# A nanobody against an actinomycete ThiamineS protein

The target, a ThiamineS protein from Actinomycetes, or possibly one domain of it: MAVTVYIPGALRNEAEGAKSLDVEVDANATLGAVLDTVASRHPRLGRRVRDERGQVRRYVNVFIGDDECRTLSGVDTKVPDGTEVRILPSVAGG

The starting nanobody: QVQLQESGGGLVQPGGSLRLSCAASGSIDDVNAIGWYRQAPGKQREPVAISAIGGYIDYAEPVKGRFTISRDNAQNKVYLQMNSLKPEDTAVYYCWLDDKETMEESWGQGTQVTVSS

Predicted structure:
Amino acid sequence: MAVTVYIPGALRNEAEGAKSLDVEVDANATLGAVLDTVASRHPRLGRRVRDERGQVRRYVNVFIGDDECRTLSGVDTKVPDGTEVRILPSVAGG
Amino acid sequence: QVQLQESGGGLVQPGGSLRLSCAASGSIDDVNAIGWYRQAPGKQREPVAISAIGGYIDYAEPVKGRFTISRDNAQNKVYLQMNSLKPEDTAVYYCWLDDKETMEESWGQGTQVTVSS
């Protein structure tokens, strides 16, 4: 299935200027799998989004549709088909 | 691109309150996030309060319990109620949004908040 990943303006240099990415993943893929594909295509963006432990950094919030991922199961949350994933700035940014 | 204009800054004593207002030139219904940043002299601009899609609201730790963000989507305005102000809250406060449709962010010009005796 394809998942659209929105990239906030502050991180677009890390993705060669892309405003969004269409990411191909298996059916029933987790957010972690989506972000793995993002990191394989844009390693600098991947490092800005997740730490070495694979957790989303405190500098960003990642939304699956209308829900921030930490209110769900974090990177283990399944991403429904047709859902947008949005990377947005966090108040812990710095 | 949406234009943003802040108002409500000024000089206030410690312990005082201010309410910042941000008027948007277009609809704020279709934003990924909207909120407030601040920049103190010699420091980097930092987020203060963000209202995002799905009713998600988050505050920077130093302002939790003292600041409240709210929106009036019908009037295309966002507010920051600042209570129990401290000298370390002194900064230029910027309204900011991330527009869902255009994928562009917008910044206001900033409003000065000074907390001093």

The site lies largely on the target's strands, which present Tyr6, Asn61, Phe63, Arg86, Leu88 and Pro89, with Val91 and Lys19 in loops and Arg12 in a helix. The nanobody's CDR2 covers Phe63 and Val91, CDR1 meets Arg86 and Leu88, and CDR3 runs past Tyr6 toward Arg12 and Lys19. Numbering is sequential along each chain and follows no antibody scheme.

All structures and binding effects here are computed, and it would take experiments to confirm them. Each mutant is built on, and compared with, the best design so far, which I call the parent.

## CDR1 and the loops on either side

For N32Q, in CDR1, the predicted effect on binding is unfavorable. The parent's Asn32 hydrogen-bonds to target Arg86 and rests against Leu88. Glutamine offers the same amide one carbon farther out, which may overshoot, but the mutant cannot be placed reliably enough to tell.

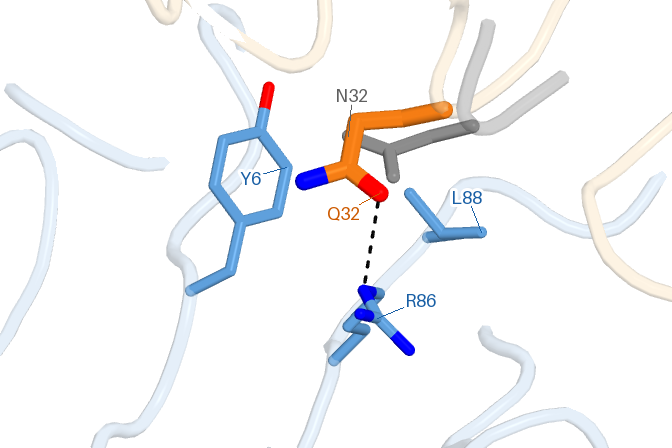
N32Q beside target Tyr6, Arg86 and Leu88, with the old side chain in gray, the new one in orange and target residues in blue. These views use one predicted model apiece and draw its polar contacts as dashes; the text goes by what most predictions agree on, which may be fewer bonds.

G54R/M103L is predicted to bind far worse than the parent. Binder Gly54, in CDR2, only grazes target Asp66, while Met103, in CDR3, lies against target Tyr6 and Lys19 and hydrogen-bonds through its backbone to Arg12. Losing glycine's backbone freedom could hurt, as could a branched leucine, and no dependable complex emerges to separate the two.

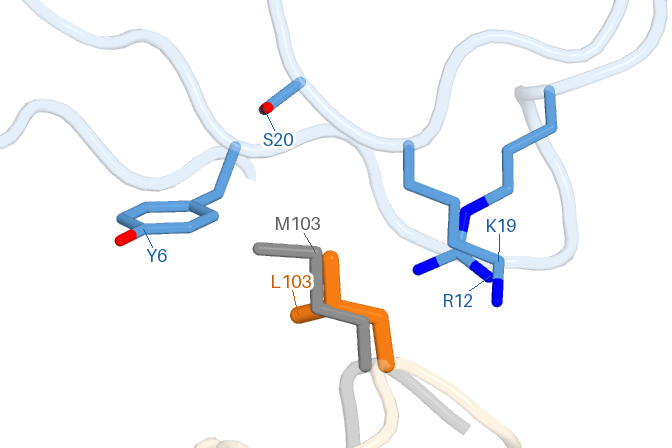
M103L with target Tyr6, Arg12, Lys19 and Ser20.

D58Q, in CDR2, is a probable improvement in the model. Asp58 simply leans on target Val91. Gln58 keeps that contact and adds hydrogen bonds to target Asn61 and the Val91 backbone. The longer, neutral amide presumably reaches partners that aspartate cannot, and it spares a charge from sitting against valine. This mutant becomes the parent.

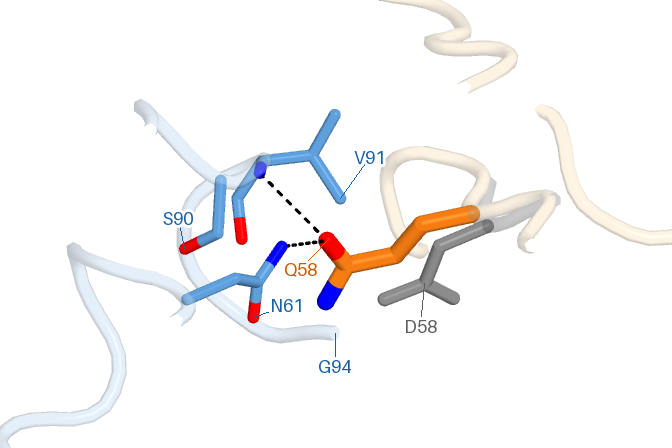
D58Q with target Asn61, Ser90, Val91 and Gly94.

N32T raises a flag for a large loss of predicted affinity. Threonine is branched and lacks the amide of Asn32, so it may give up the hydrogen bond to target Arg86 with too little in return. That remains a guess, since the docking is uncertain.

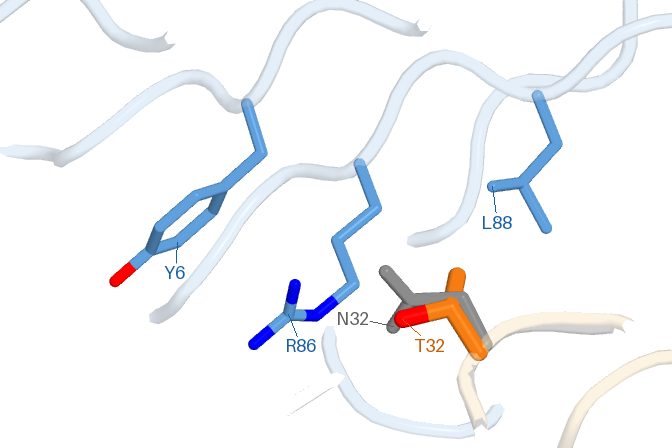
N32T with target Tyr6, Arg86 and Leu88.

The computed verdict on Y59K/D98E is strongly unfavorable, with no trustworthy binding mode. Binder Tyr59, in CDR2, hardly reaches target Val91, whereas Asp98, in CDR3, both touches and hydrogen-bonds to target Tyr6. A longer acid could spoil that fit, though the lysine may equally disturb the nanobody itself.

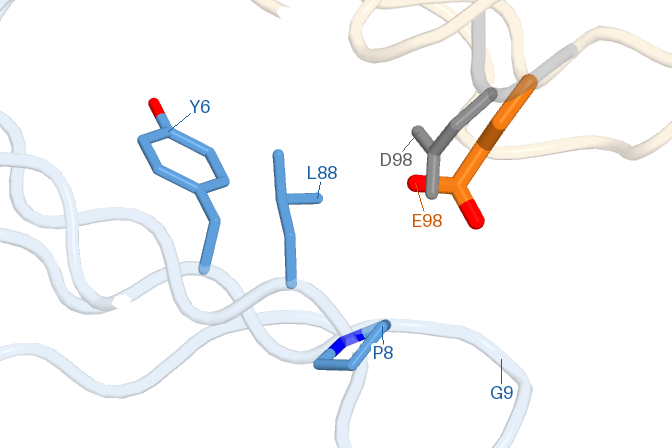
D98E with target Tyr6, Pro8, Gly9 and Leu88.

## The Phe63 face and the Tyr6 edge

With I53K, the nanobody is expected to be a much poorer binder than its parent. Ile53, in CDR2, sits against target Phe63. Lysine would put a positive charge by that ring and near target Arg86, a plausible cost in this parent, although the model does not settle on an arrangement.

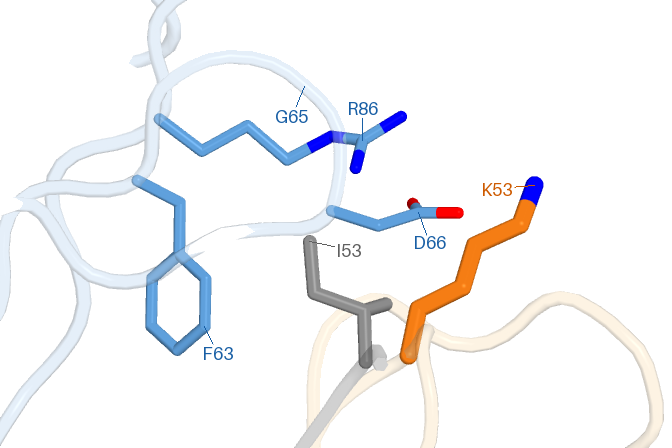
I53K with target Phe63, Gly65, Asp66 and Arg86.

M103F comes out as a probable severe impairment. Phe103 preserves the methionine's contacts with target Tyr6, Lys19 and Arg12, and binder Thr102 even gains a backbone hydrogen bond to Lys19. However, binder Asp98 loses both its hydrogen bond and its packing with Tyr6. I infer that accommodating the rigid ring costs CDR3 a more valuable contact elsewhere.

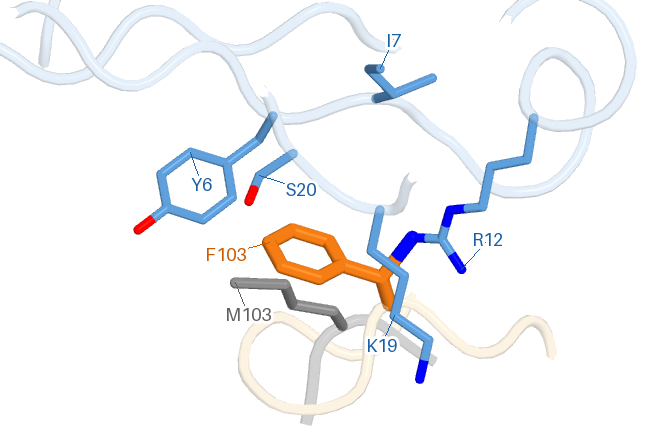
M103F with target Tyr6, Ile7, Arg12, Lys19 and Ser20.

N32Y/I50Y is flagged for a steep drop in modelled affinity. Large rings replace both Asn32, the partner of target Arg86, and Ile50, which nestles against target Val91 from CDR2. Either could crowd the interface, and without a credible structure neither can be singled out.

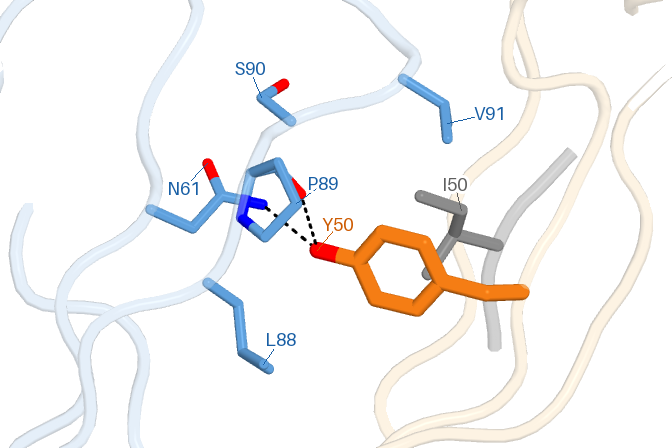
I50Y with target Asn61, Leu88, Pro89, Ser90 and Val91.

For N32T/A52Y, the predicted call is favorable. Thr32 gives up the hydrogen bond to target Arg86 but stays against Arg86 and Leu88. In CDR2, Ala52 touches only target Phe63, whereas Tyr52 lies on Phe63 and Leu88 and hydrogen-bonds to Asn61 and the Pro89 backbone. Since N32T alone fares badly on this same parent, the tyrosine makes the difference, apparently by covering a hydrophobic patch and engaging its polar rim. Both substitutions pass into the new parent.

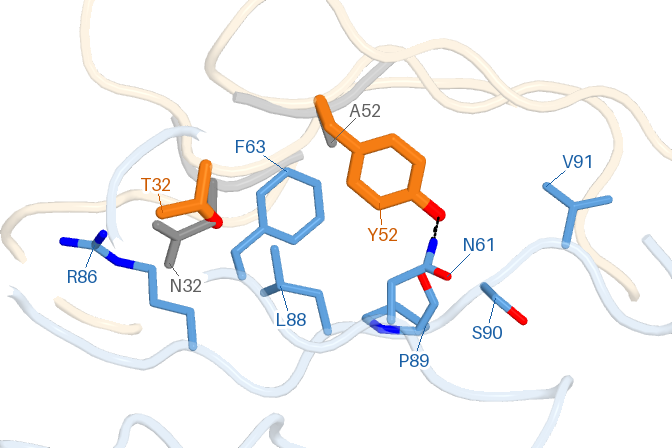
A52Y and N32T with target Asn61, Phe63, Arg86, Leu88, Pro89, Ser90 and Val91.

## The central patch and its charged margins

I53K/M103E is predicted to bind about as well as the parent, which stays in place. Ile53 now touches target Phe63 and Asp66, while Lys53 only skims Asp66 and Arg86. Glu103 gives up the methionine's packing on target Tyr6 and Ser20, keeps the backbone bond to Arg12 and forms a salt bridge with Lys19. Binder Lys100 also pairs with target Glu84. The new ion pairs may offset the lost packing, or Tyr52 may make Ile53 less necessary.

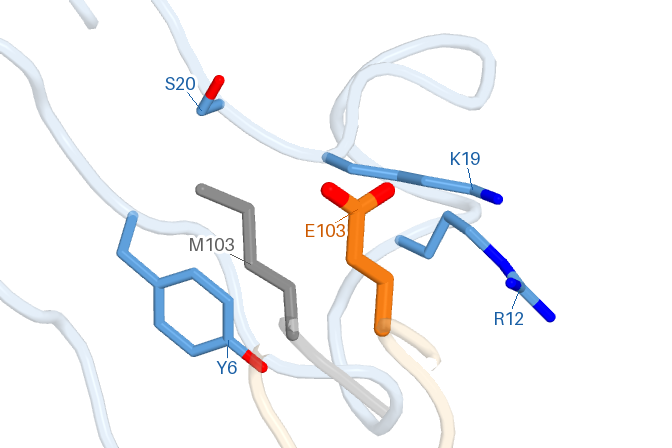
M103E with target Tyr6, Arg12, Lys19 and Ser20.

Y52R/E104R is a probable major setback in the calculation, and yields no convincing complex. The first substitution removes the ring lying on target Phe63 and Leu88. The second, in CDR3, turns the salt-bridge partner of target Lys19 into a like charge. Either could account for the result.

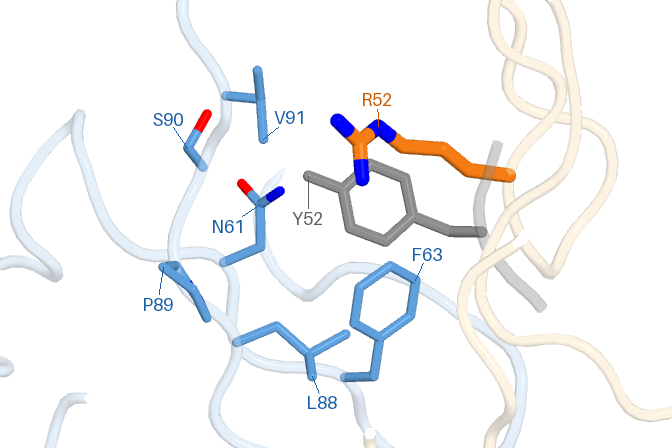
Y52R with target Asn61, Phe63, Leu88, Pro89, Ser90 and Val91.

T32I/I53F signals a possible loss of computed affinity. Ile32 keeps the threonine's contact with target Leu88 and trades Arg86 for Tyr6. Phe53 loses the isoleucine's hold on target Phe63 and merely brushes Asp66 and Arg86. The extra hydrophobic bulk seems to buy no better fit, though the two effects are not separated.

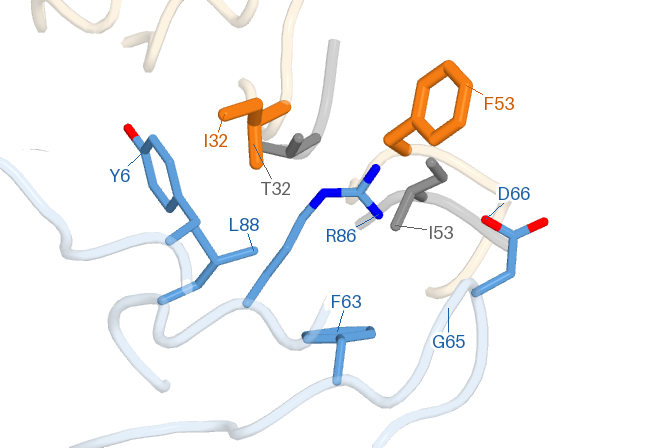
I53F and T32I with target Tyr6, Phe63, Gly65, Asp66, Arg86 and Leu88.

The prediction for Y52W/I53L is heavily unfavorable. Tryptophan is wider than Tyr52 and lacks the hydroxyl suited to target Asn61 and the Pro89 backbone, while leucine reshapes the neighboring contact with Phe63 and Asp66. I suspect the tryptophan, but the mutant's position on the target is unresolved.

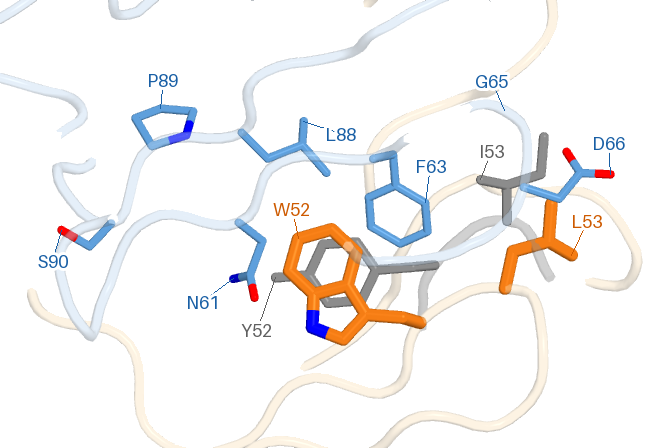
Y52W and I53L with target Asn61, Phe63, Gly65, Asp66, Leu88, Pro89 and Ser90.

## CDR3 along Arg12 and Lys19

T102S/M103E is predicted to be a far better binder than the parent. Thr102 scarcely meets target Lys19, whereas Ser102 makes a backbone hydrogen bond to Arg12, a role previously held by Met103. Glu103 exchanges the methionine's packing for a salt bridge with Lys19.

The rest of the interface adjusts too. Binder Asp98 gains target Pro8, binder Thr32 moves from Arg86 to Tyr6, and binder Ile53 leaves Phe63 and Asp66 for Arg86. Perhaps the unbranched serine lets the loop reseat while the glutamate holds Lys19. Neither is tested alone, so the credit belongs to the pair, and both are carried forward.

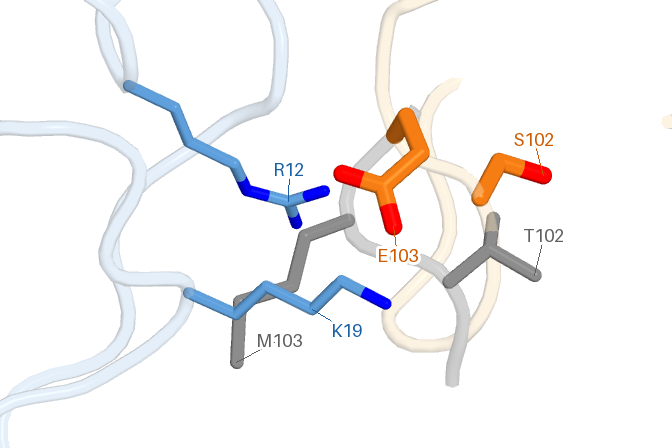
M103E and T102S with target Arg12 and Lys19, the old binder laid onto the new pose.

## Binder positions 52 and 98

Y52V/D98E looks sharply detrimental in the model, which finds no secure placement for it. Valine can supply neither the reach nor the hydrogen bonds of Tyr52. Asp98 by now bonds to target Tyr6 and the Gly9 backbone and touches Pro8, a close fit that glutamate may be too long to keep.

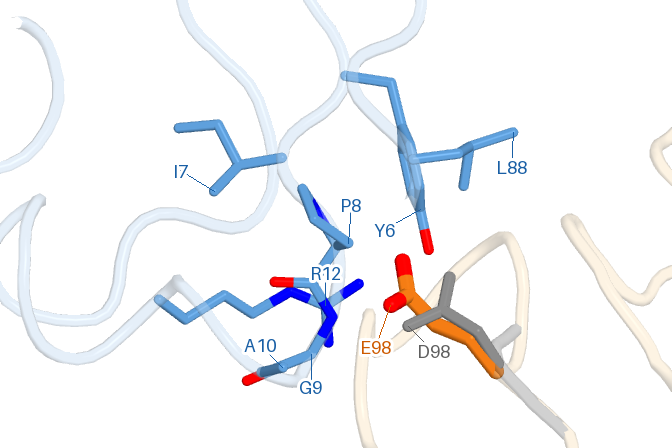
D98E with target Tyr6, Ile7, Pro8, Gly9, Ala10, Arg12 and Leu88, the mutant laid onto the earlier design's pose.

Y52T draws a flag for a large predicted affinity loss. Thr52 still touches target Leu88, but the Phe63 contact and the hydrogen bonds to Asn61 and the Pro89 backbone are gone. This single substitution isolates the tyrosine's value, and suggests that a hydroxyl is of little use without the ring to carry it across the patch.

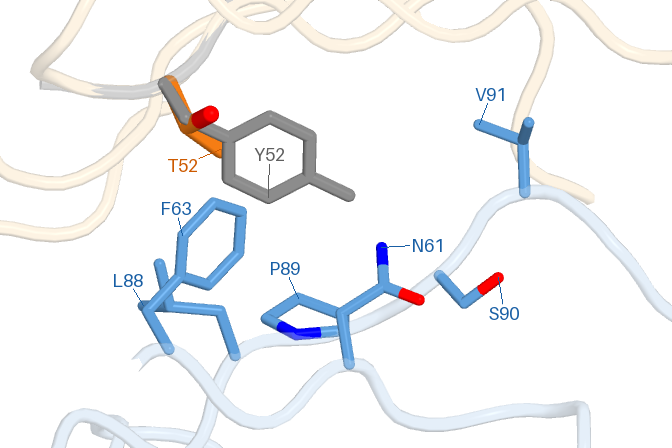
Y52T with target Asn61, Phe63, Leu88, Pro89, Ser90 and Val91.

Y52A/D98N is also judged very unfavorable for predicted binding. Ala52 retains only target Phe63, and Asn98 loses the aspartate's hydrogen bonds, sitting loosely by target Pro8, Gly9 and Leu88. Binder Thr32 and Ile53 slip back to target Arg86 and Phe63, respectively, and binder Lys100 leaves Tyr6 to approach the like charge of Arg86. Both ends of the interface appear to loosen, so the aspartate's own share is unclear.

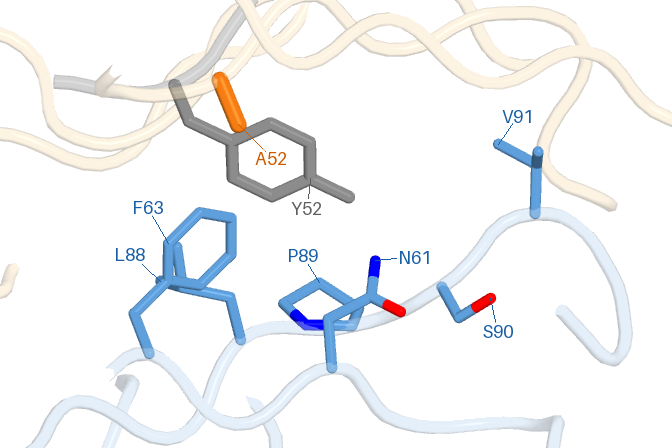
Y52A with target Asn61, Phe63, Leu88, Pro89, Ser90 and Val91.

## What the target asks of a binder

The best design overall carries N32T/A52Y/D58Q/T102S/M103E, has a confidently modelled interface and is predicted to bind far better than the starting nanobody: QVQLQESGGGLVQPGGSLRLSCAASGSIDDVTAIGWYRQAPGKQREPVAISYIGGYIQYAEPVKGRFTISRDNAQNKVYLQMNSLKPEDTAVYYCWLDDKESEEESWGQGTQVTVSS

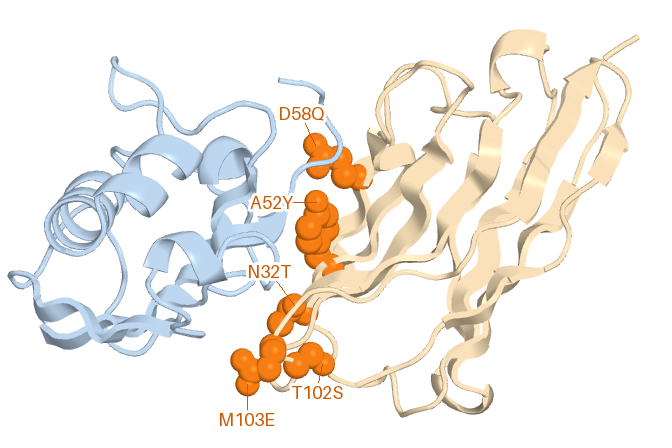
The whole final complex, with the target in pale blue, the binder in pale orange and side chains that differ from the start as orange spheres.

The predictions most clearly favor tyrosine at binder position 52, covering target Phe63 and Leu88 while bonding to Asn61 and the Pro89 backbone, and glutamine at 58, reaching target Asn61, Ser90 and the Val91 backbone. Binder Pro47, Ile50, Tyr56 and Trp96 provide the surrounding packing on target Val91, Phe63 and Pro89, though none is tested alone.

In CDR3, they favor Ser102 together with Glu103, pairing the loop's backbone with target Arg12 and an acid with Lys19. Asp98 against target Tyr6 and Gly9 looks worth keeping, although it is only ever changed alongside another residue. Modest side chains suit the remaining positions: isoleucine at 53, and asparagine at 32, or threonine once Tyr52 is present.

The models discourage replacing Tyr52, enlarging position 32, putting phenylalanine at 103 and, more tentatively, facing target Lys19 with a positive charge. Context matters as well, since N32T and I53K each fare badly alone, yet each is tolerated in other company.